Client: A phenylalanine on one of the target's strands sits at the heart of this site. The target is a DUF4286 family protein from Sphingobacteriaceae: MLLYNVTVIVNEAIEDAWLAWIKNEHIPEVMSAGAFVSQRLLKVLNSPNEGVTYCLQYIADSQNAINHYSLTFEQEHLAQHYQNFGQGVALFNTLMEFIDHQ

My starting nanobody, numbered sequentially, is: QVQLVESGGGLVQPGGSLRLSCAASRSISSSYPVGWYRQAPGKERESVASHFSNGFIYYADSVKGRFTISRDNAKNTVYLQMNSLKPEDTAVYYCTTIEAATIRQSWGQGTQVTVSS

Predicted complex (target, then binder):
């Protein structure tokens, strides 16, 4: 299983608006792409970063699902953060594999 | 923790060009994300361009068509080519990355760009 993680560092001034958008609009759209079997929205506690750090975690069953997502949807979905919140967000993506999980 | 050092800033006339460099303290994979941000006096830091790990590049509308981000992995360096510079581009420019394992964002100390006649 693979973990597609998007780290978002959010300015405190726009945090509430970003959370509302992420939960009600963005996450549902990402999940509707059909590449992911589950998702988690996590707040990073005790982060050394300025602002507030969140992790958007999407779990996929295969590299093929990730490859399809990346070719078809990922660019548009990442751009939406900047298009809606431009000056208030910094985004980074990371792909990880579960080596062990329960 | 990776350390980043920006260079290549300076004073330039409107319409001129500069190339900024962001050198990393250690070799980082060709897929690590890099962002360029700027901060003018009295303003919040704003996104200029971002190079995502999968090769996607985002440009802010204010710089699209004028700025180009690129990377040279052999030198552990990311560039921002800035053309057709305007007084509004005057700011301190920072590069940034994130270490995936620690979720720690790293920033350079910045390089000043001044666009003035």
């Amino acid at each position: 299983m693979l973990l597609y993680n998007v780290t978002v560092i959010v300015n405190e001034a726009i945090e509430d608006a970003w959370l509302a958008w992420i939960k009600n609009e963005h996450i549902p759209e990402v999940m509707s792409a059909g590449a992911f079997v589950s998702q988690r929205l996590l707040k990073v506690l005790n982060s050394p970063n300025e602002g507030v750090t969140y992790c958007l975690q999407y779990i996929a069953d295969s590299q093929n699902a990730i490859n399809h997502y990346s070719l078809t949807f990922e660019q548009e979905h990442l751009a939406q953060h900047y298009q809606n919140f431009g000056q208030g967000v910094a985004l980074f993506n990371t792909l990880m594999e579960f080596i062990d999980h329960q | 923790q990776v350390q980043l050092v920006e260079s290549g800033g300076g004073l330039v006339q409107p319409g001129g060009s500069l190339r900024l460099s962001c050198a990393a303290s250690r070799s980082i994979s060709s897929s690590y994300p890099v962002g360029w941000y700027r901060q003018a006096p009295g303003k919040e830091r704003e996104s200029v361009a971002s190079h995502f790990s999968n090769g996607f590049i985002y440009y802010a509308d204010s710089v699209k068509g004028r700025f180009t981000i690129s990377r040279d992995n052999a030198k552990n360096t990311v560039y921002l080519q800035m053309n057709s510079l305007k007084p509004e581009d005057t700011a301190v420019y920072y590069c940034t990355t994130i270490e995936a394992a620690t979720i720690r964002q790293s920033w350079g100390q910045g390089t000043q760009v001044t666009v003035s006649s």

Consultant: That phenylalanine is the target's F92, and a helix bearing L78 and Y82 also lines the site. All structures and binding effects here are computed predictions, not measurements. Each variant edits the parent, meaning the best binder so far.

Client: Take N to R at position 54, T to E at 96 and I to P at 98. N54 hydrogen-bonds to target E74, T96 grazes target F92, and I98 packs against target T7 and F92. Is predicted binding worse or better?

Consultant: Far worse, with no reliable pose. A charge beside F92 or a proline distorting CDR3 could be responsible, but the edits are inseparable.

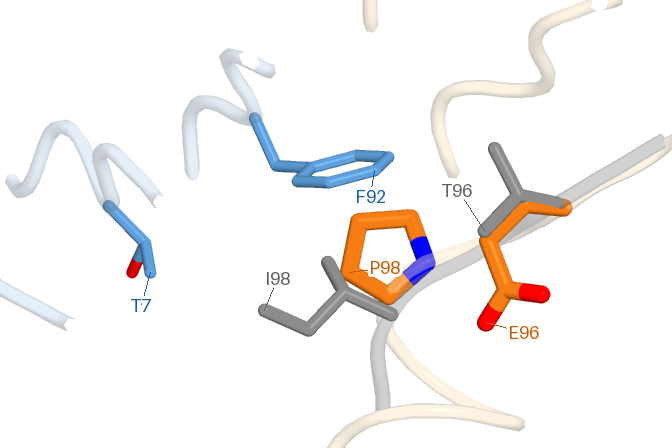
I to P at 98 and T to E at 96, on the parent's pose near target T7 and F92, with old side chains gray, new ones orange and target residues blue. Only one of the repeated predictions is pictured each time, with dashes for its possible hydrogen bonds; the text goes by what most predictions agree on, which may be fewer bonds.

Client: Next is S to K at position 53, where the CDR2 serine hydrogen-bonds to target N93. Is that a predicted downgrade?

Consultant: Yes, a large one, leaving no dependable pose. Lysine is probably too long for that close polar pairing.

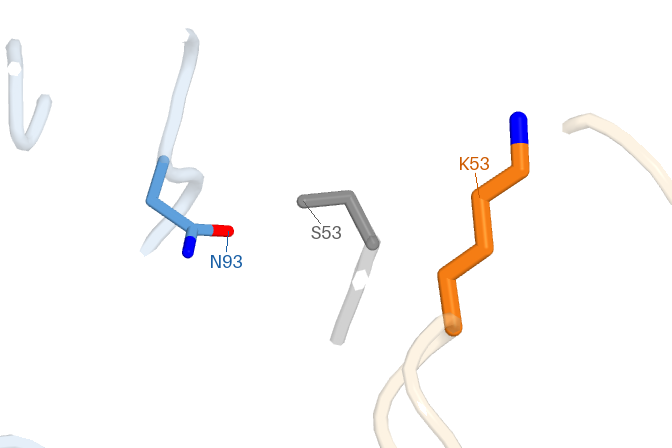
S to K at 53, with target N93.

Client: Consider P to S at position 33, I to L at 98 and I to L at 103. P33 and I98 touch target F92, I98 and I103 touch target T7, and I103's backbone bonds to target N49. Should binding hold, rise or fall?

Consultant: It is predicted to rise, making this the parent. S33 adds hydrogen bonds to target N93, L98 keeps its contacts, and L103 trades target T7 for V44. Binder Q105 also reaches F92. The new bonds plausibly help, though no edit is isolated.

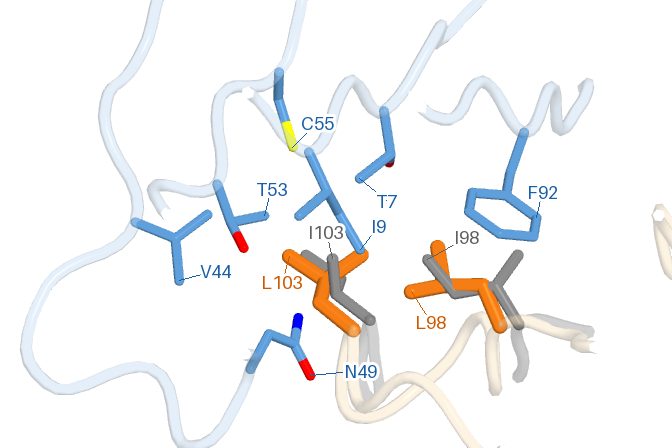
I to L at 103 and 98, with target T7, V44, N49 and F92.

Client: Y58 in CDR2 rests against target Y82. Is Y to W at position 58 expected to bind worse?

Consultant: No, about equally, so the parent stays. Tryptophan also meets Y82, suggesting either ring suffices.

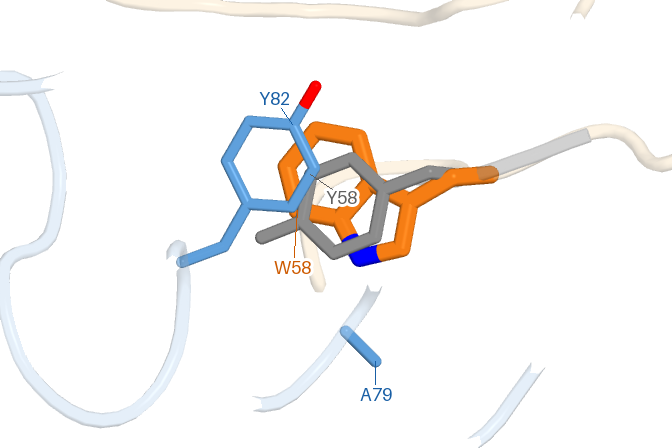
Y to W at 58, with target A79 and Y82.

Client: And Y to S at position 58, at that same contact: worse or better?

Consultant: Worse, by prediction. Serine hardly reaches target Y82, so the ring's packing surface seems to matter.

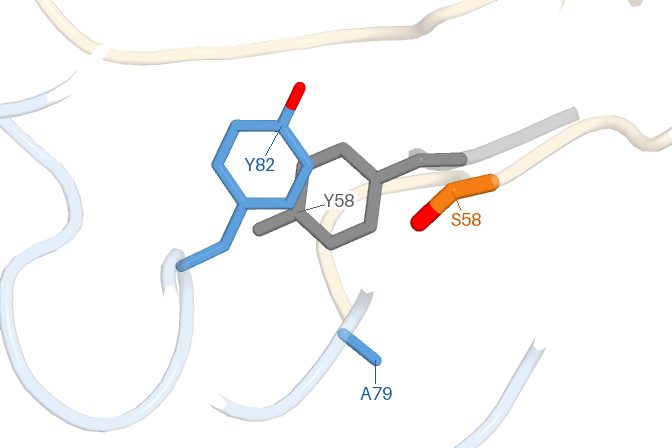
Y to S at 58, with target A79 and Y82.

Client: Now S to Y at position 50, F to H at 56 and R to K at 104. S50 hydrogen-bonds to target Y82, F56 lies against target Q75 and L78, and R104 against target P48. Would this be a downgrade?

Consultant: Yes, a steep predicted one, without a credible pose. Tyrosine may crowd the site, or histidine may be too polar for L78.

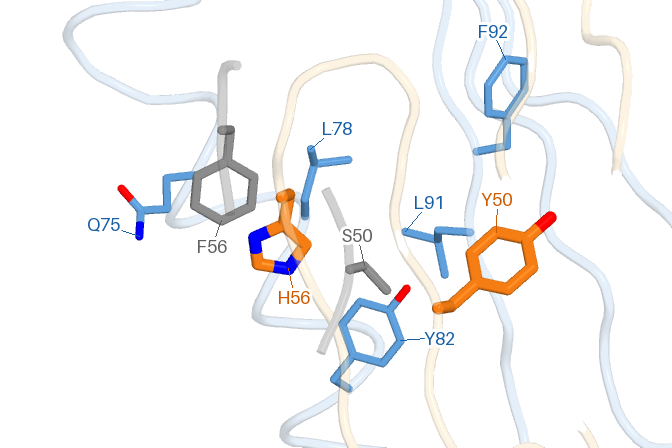
F to H at 56 and S to Y at 50, with target Q75, L78 and Y82.

Client: Take S to R at position 33, F to Y at 52 and Y to E at 58. S33 bonds to target N93, F52 nestles among target L78, Y82, L91 and N93, and Y58 touches Y82. Is binding likely to be kept, gained or lost?

Consultant: Largely lost, in prediction, and the pose is unresolved. Each edit adds polarity or charge near hydrophobic surface, so any could contribute.

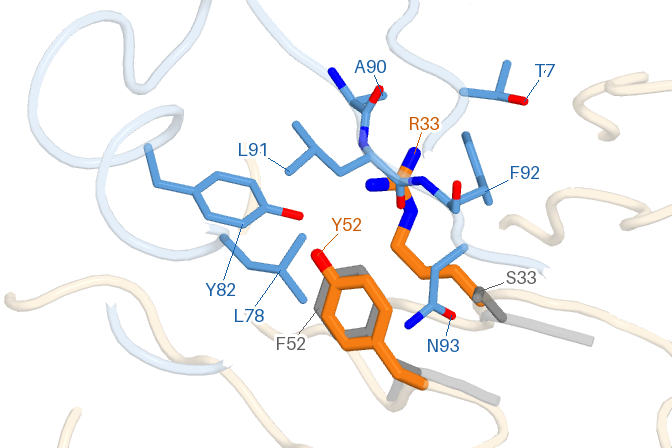
F to Y at 52 and S to R at 33, on the parent's pose near target L78, Y82, F92 and N93.

Client: Consider F to G at position 52, T to S at 96 and L to I at 98. F52 spans the target's helix and strand, T96 skims target F92, and L98 meets target T7 and F92. Will it bind worse?

Consultant: Yes, far worse is the prediction. G52 and S96 make no lasting contact, the binder shifts, and S33 loses its bonds to target N93. I98 now meets target I9, A90 and F92. Removing the bridging ring is the likeliest cause, though unproven.

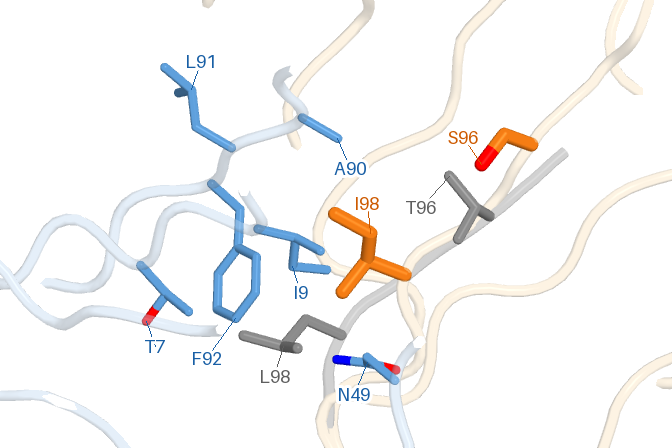
L to I at 98 and T to S at 96, with target T7, I9, A90 and F92.

Client: Next come F to T at position 56, Y to E at 58 and T to I at 96. The old residues meet target Q75 and L78, Y82, and faintly F92, respectively. Worse or better?

Consultant: Much worse as modelled, with no trustworthy pose. Stripping both rings from the target's helix may explain it, but position 96 changes too.

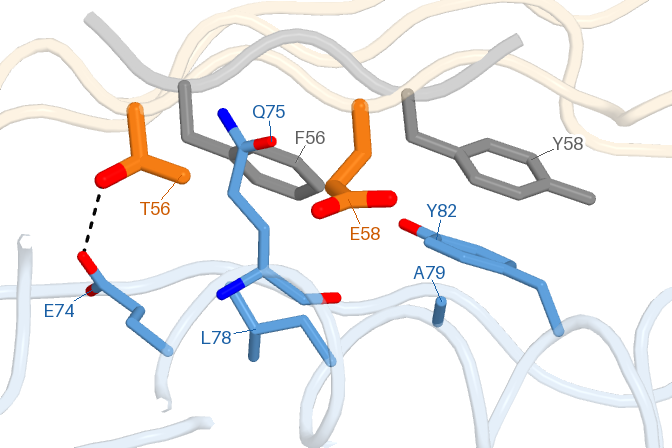
F to T at 56 and Y to E at 58, with target Q75, L78 and Y82.

Client: Now F to W at position 56, L to I at 98 and L to S at 103. F56 covers target Q75 and L78, L98 target T7 and F92, and L103 target V44, with a backbone bond to N49. Is it a downgrade?

Consultant: No, a predicted upgrade and the new parent. W56 extends to target A79, while I98 and S103 keep their predecessors' contacts. S33 now pairs backbone to backbone with target N93, although binder Y37 leaves target A90. Broader helix coverage may help, but the credit is shared.

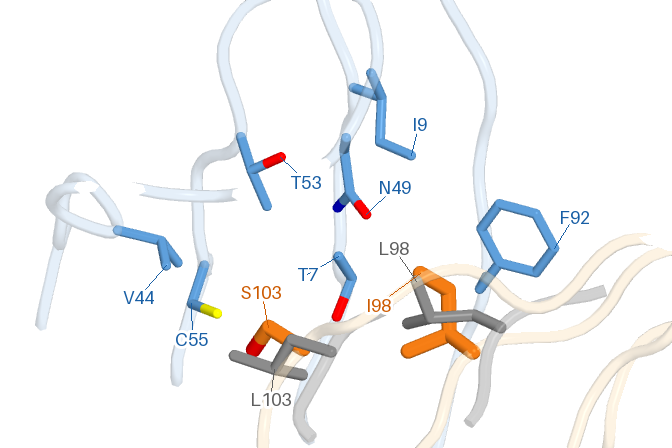
L to S at 103 and L to I at 98, with target T7, V44, N49 and F92.

Client: S31 in CDR1 just brushes target N93, T94 and L95. With S to Q at position 31, should binding hold, rise or fall?

Consultant: It is predicted to fall sharply. Q31 only grazes target F92. Despite a new salt bridge from binder R45 to target E50, S33 and S53 lose backbone bonds to target N93. The longer side chain probably pushes the loops off that strand.

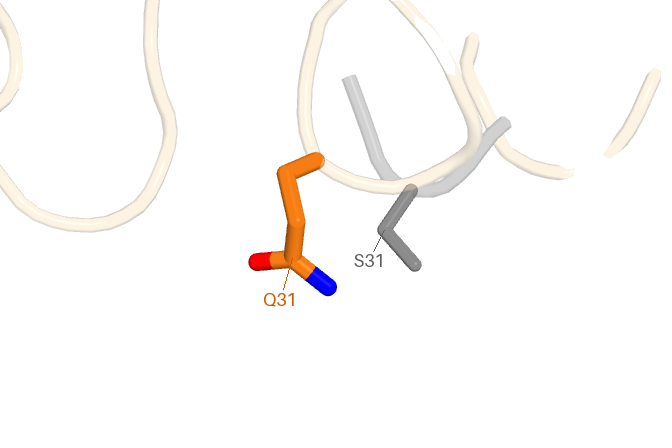
S to Q at 31, with the old binder overlaid on the new pose.

Client: Take S to F at position 33, Y to L at 58 and I to T at 98. S33 bonds to target N93's backbone, Y58 touches target Y82, and I98 target T7 and F92. Is it expected to bind worse?

Consultant: Yes, far worse, with no convincing pose. Phenylalanine may obstruct the backbone pairing, while the other edits shrink packing surfaces.

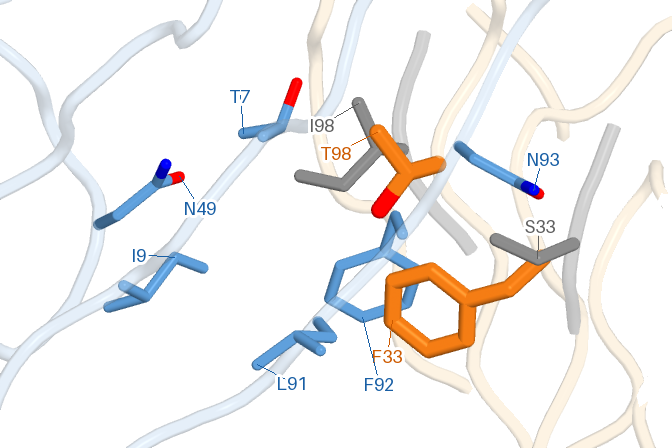
S to F at 33 and I to T at 98, on the parent's pose near target T7, F92 and N93.

Client: In CDR3, consider T to I at position 96, T to N at 97 and I to V at 98. T96 and I98 press on target F92, which T97 only skims. Worse or better?

Consultant: Predicted binding is much worse and the pose uncertain. The fit around F92 may be exacting, though the culprit is unclear.

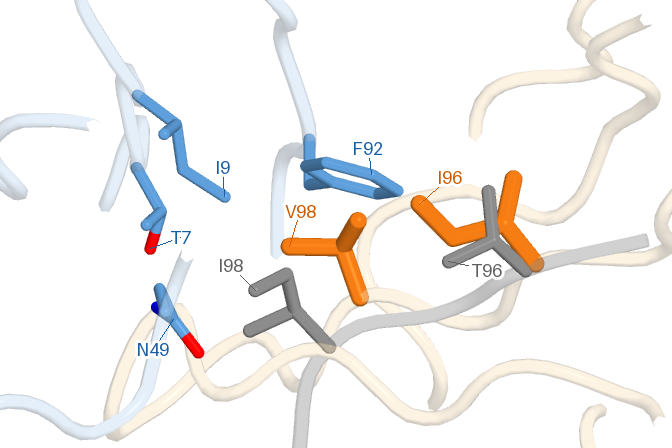
I to V at 98 and T to I at 96, on the parent's pose near target T7 and F92.

Client: Next are S to E at position 33, W to Y at 56 and S to G at 103. These meet target N93, the Q75 to A79 stretch, and V44 and N49, respectively. Is that a downgrade?

Consultant: Yes, a major one by prediction, with no settled pose. Glutamate may disrupt the N93 pairing, although reduced helix coverage or a floppier CDR3 could also matter.

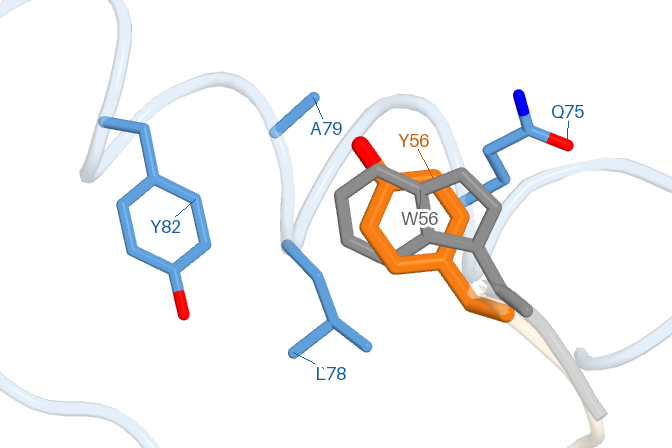
W to Y at 56, on the parent's pose near target Q75, L78, A79 and Y82.

Client: T96 sits against target F92. Does T to Y at position 96 keep, gain or lose predicted binding?

Consultant: It loses heavily, and no reliable pose emerges. There is probably no room for another ring there.

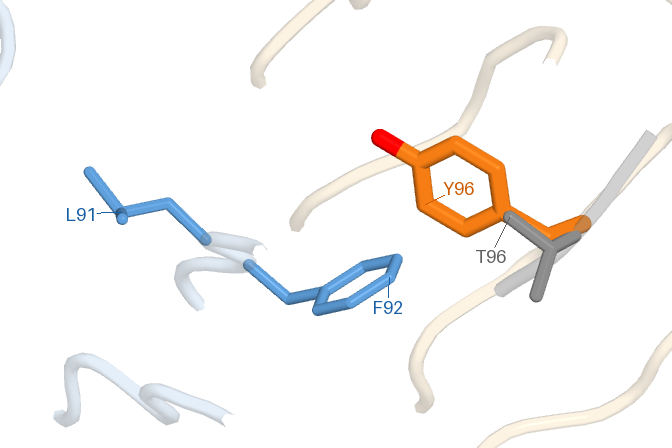
T to Y at 96, on the parent's pose near target L91 and F92.

Client: I98 contacts target T7 and F92. Is I to L at position 98 expected to bind worse?

Consultant: No, about equally, so I98 stays. Leucine makes the same contacts. That suggests the earlier gain alongside W56 and S103 owed little to position 98.

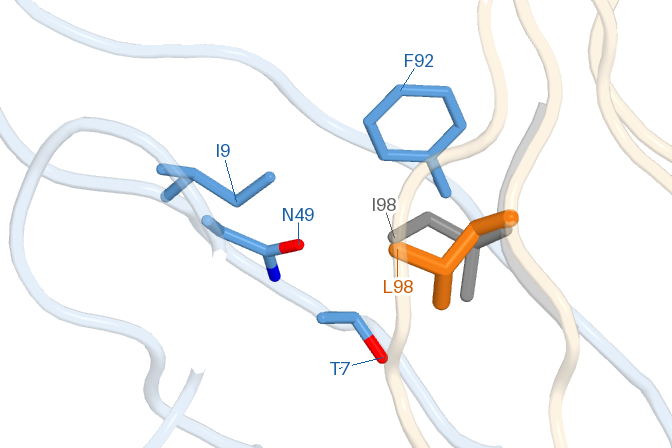
I to L at 98, with target T7 and F92.

Client: T97 scarcely touches target F92. Is T to Y at position 97 worse or better?

Consultant: Better in prediction, and it becomes the parent. Y97 itself still hardly touches F92, but binder S31, S33 and Y37 gain packing against target L95, N93 and A90, respectively. The effect looks indirect, and its mechanism is unclear.

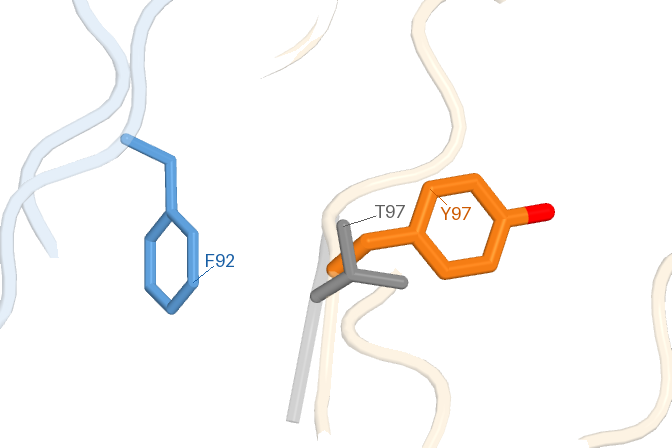
T to Y at 97, with target F92.

Client: N54 lies against target S70 and E74, hydrogen-bonding to the latter. Is N to G at position 54 a downgrade?

Consultant: No, a predicted upgrade, so it is kept. G54 bonds to E74 through its backbone. Glycine may let the CDR2 turn sit more comfortably against the helix.

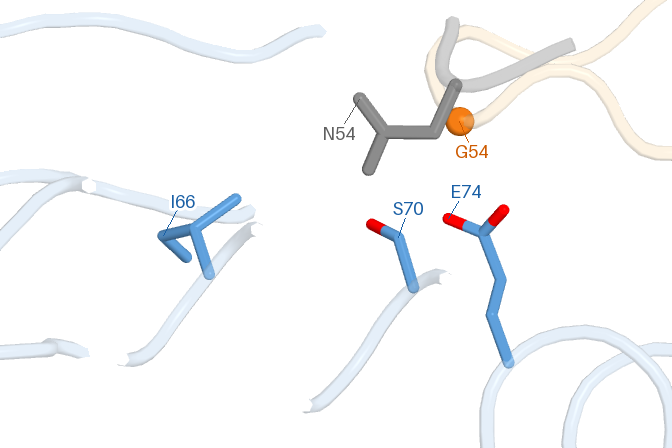
N to G at 54, with target S70 and E74.

Client: Which design comes out best?

Consultant: That one, predicted to bind far better than the start, with a confidently modelled interface. It carries S33, G54, W56, Y97 and S103: QVQLVESGGGLVQPGGSLRLSCAASRSISSSYSVGWYRQAPGKERESVASHFSGGWIYYADSVKGRFTISRDNAKNTVYLQMNSLKPEDTAVYYCTYIEAATSRQSWGQGTQVTVSS

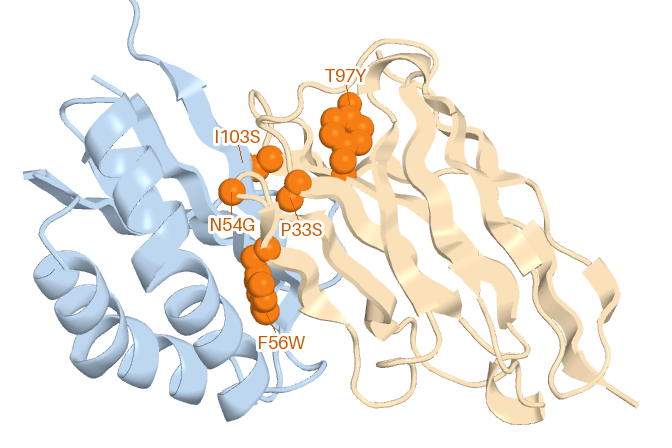
The final complex, with the target pale blue, the binder pale orange and changed side chains as orange spheres.

Client: What does this target want from a binder?

Consultant: The predictions favor aromatic cover for its helix: binder F52 bridging target L78, Y82 and L91, W56 along Q75 to Y82, and tyrosine or tryptophan at 58. Along target N93 to L95, they favor small serines at binder positions 31, 33 and 53, allowing close hydrogen bonding.

Around target F92, they favor threonine at binder 96 and isoleucine or leucine at 98, with tyrosine at 97 apparently helping indirectly. Glycine suits 54, and the CDR3 backbone holds target N49.

They disfavor glutamine at 31, lysine at 53, tyrosine at 96 and serine at 58. Bulk or charge at 33 and losing the ring at 52 also look risky, though those appear only alongside other edits.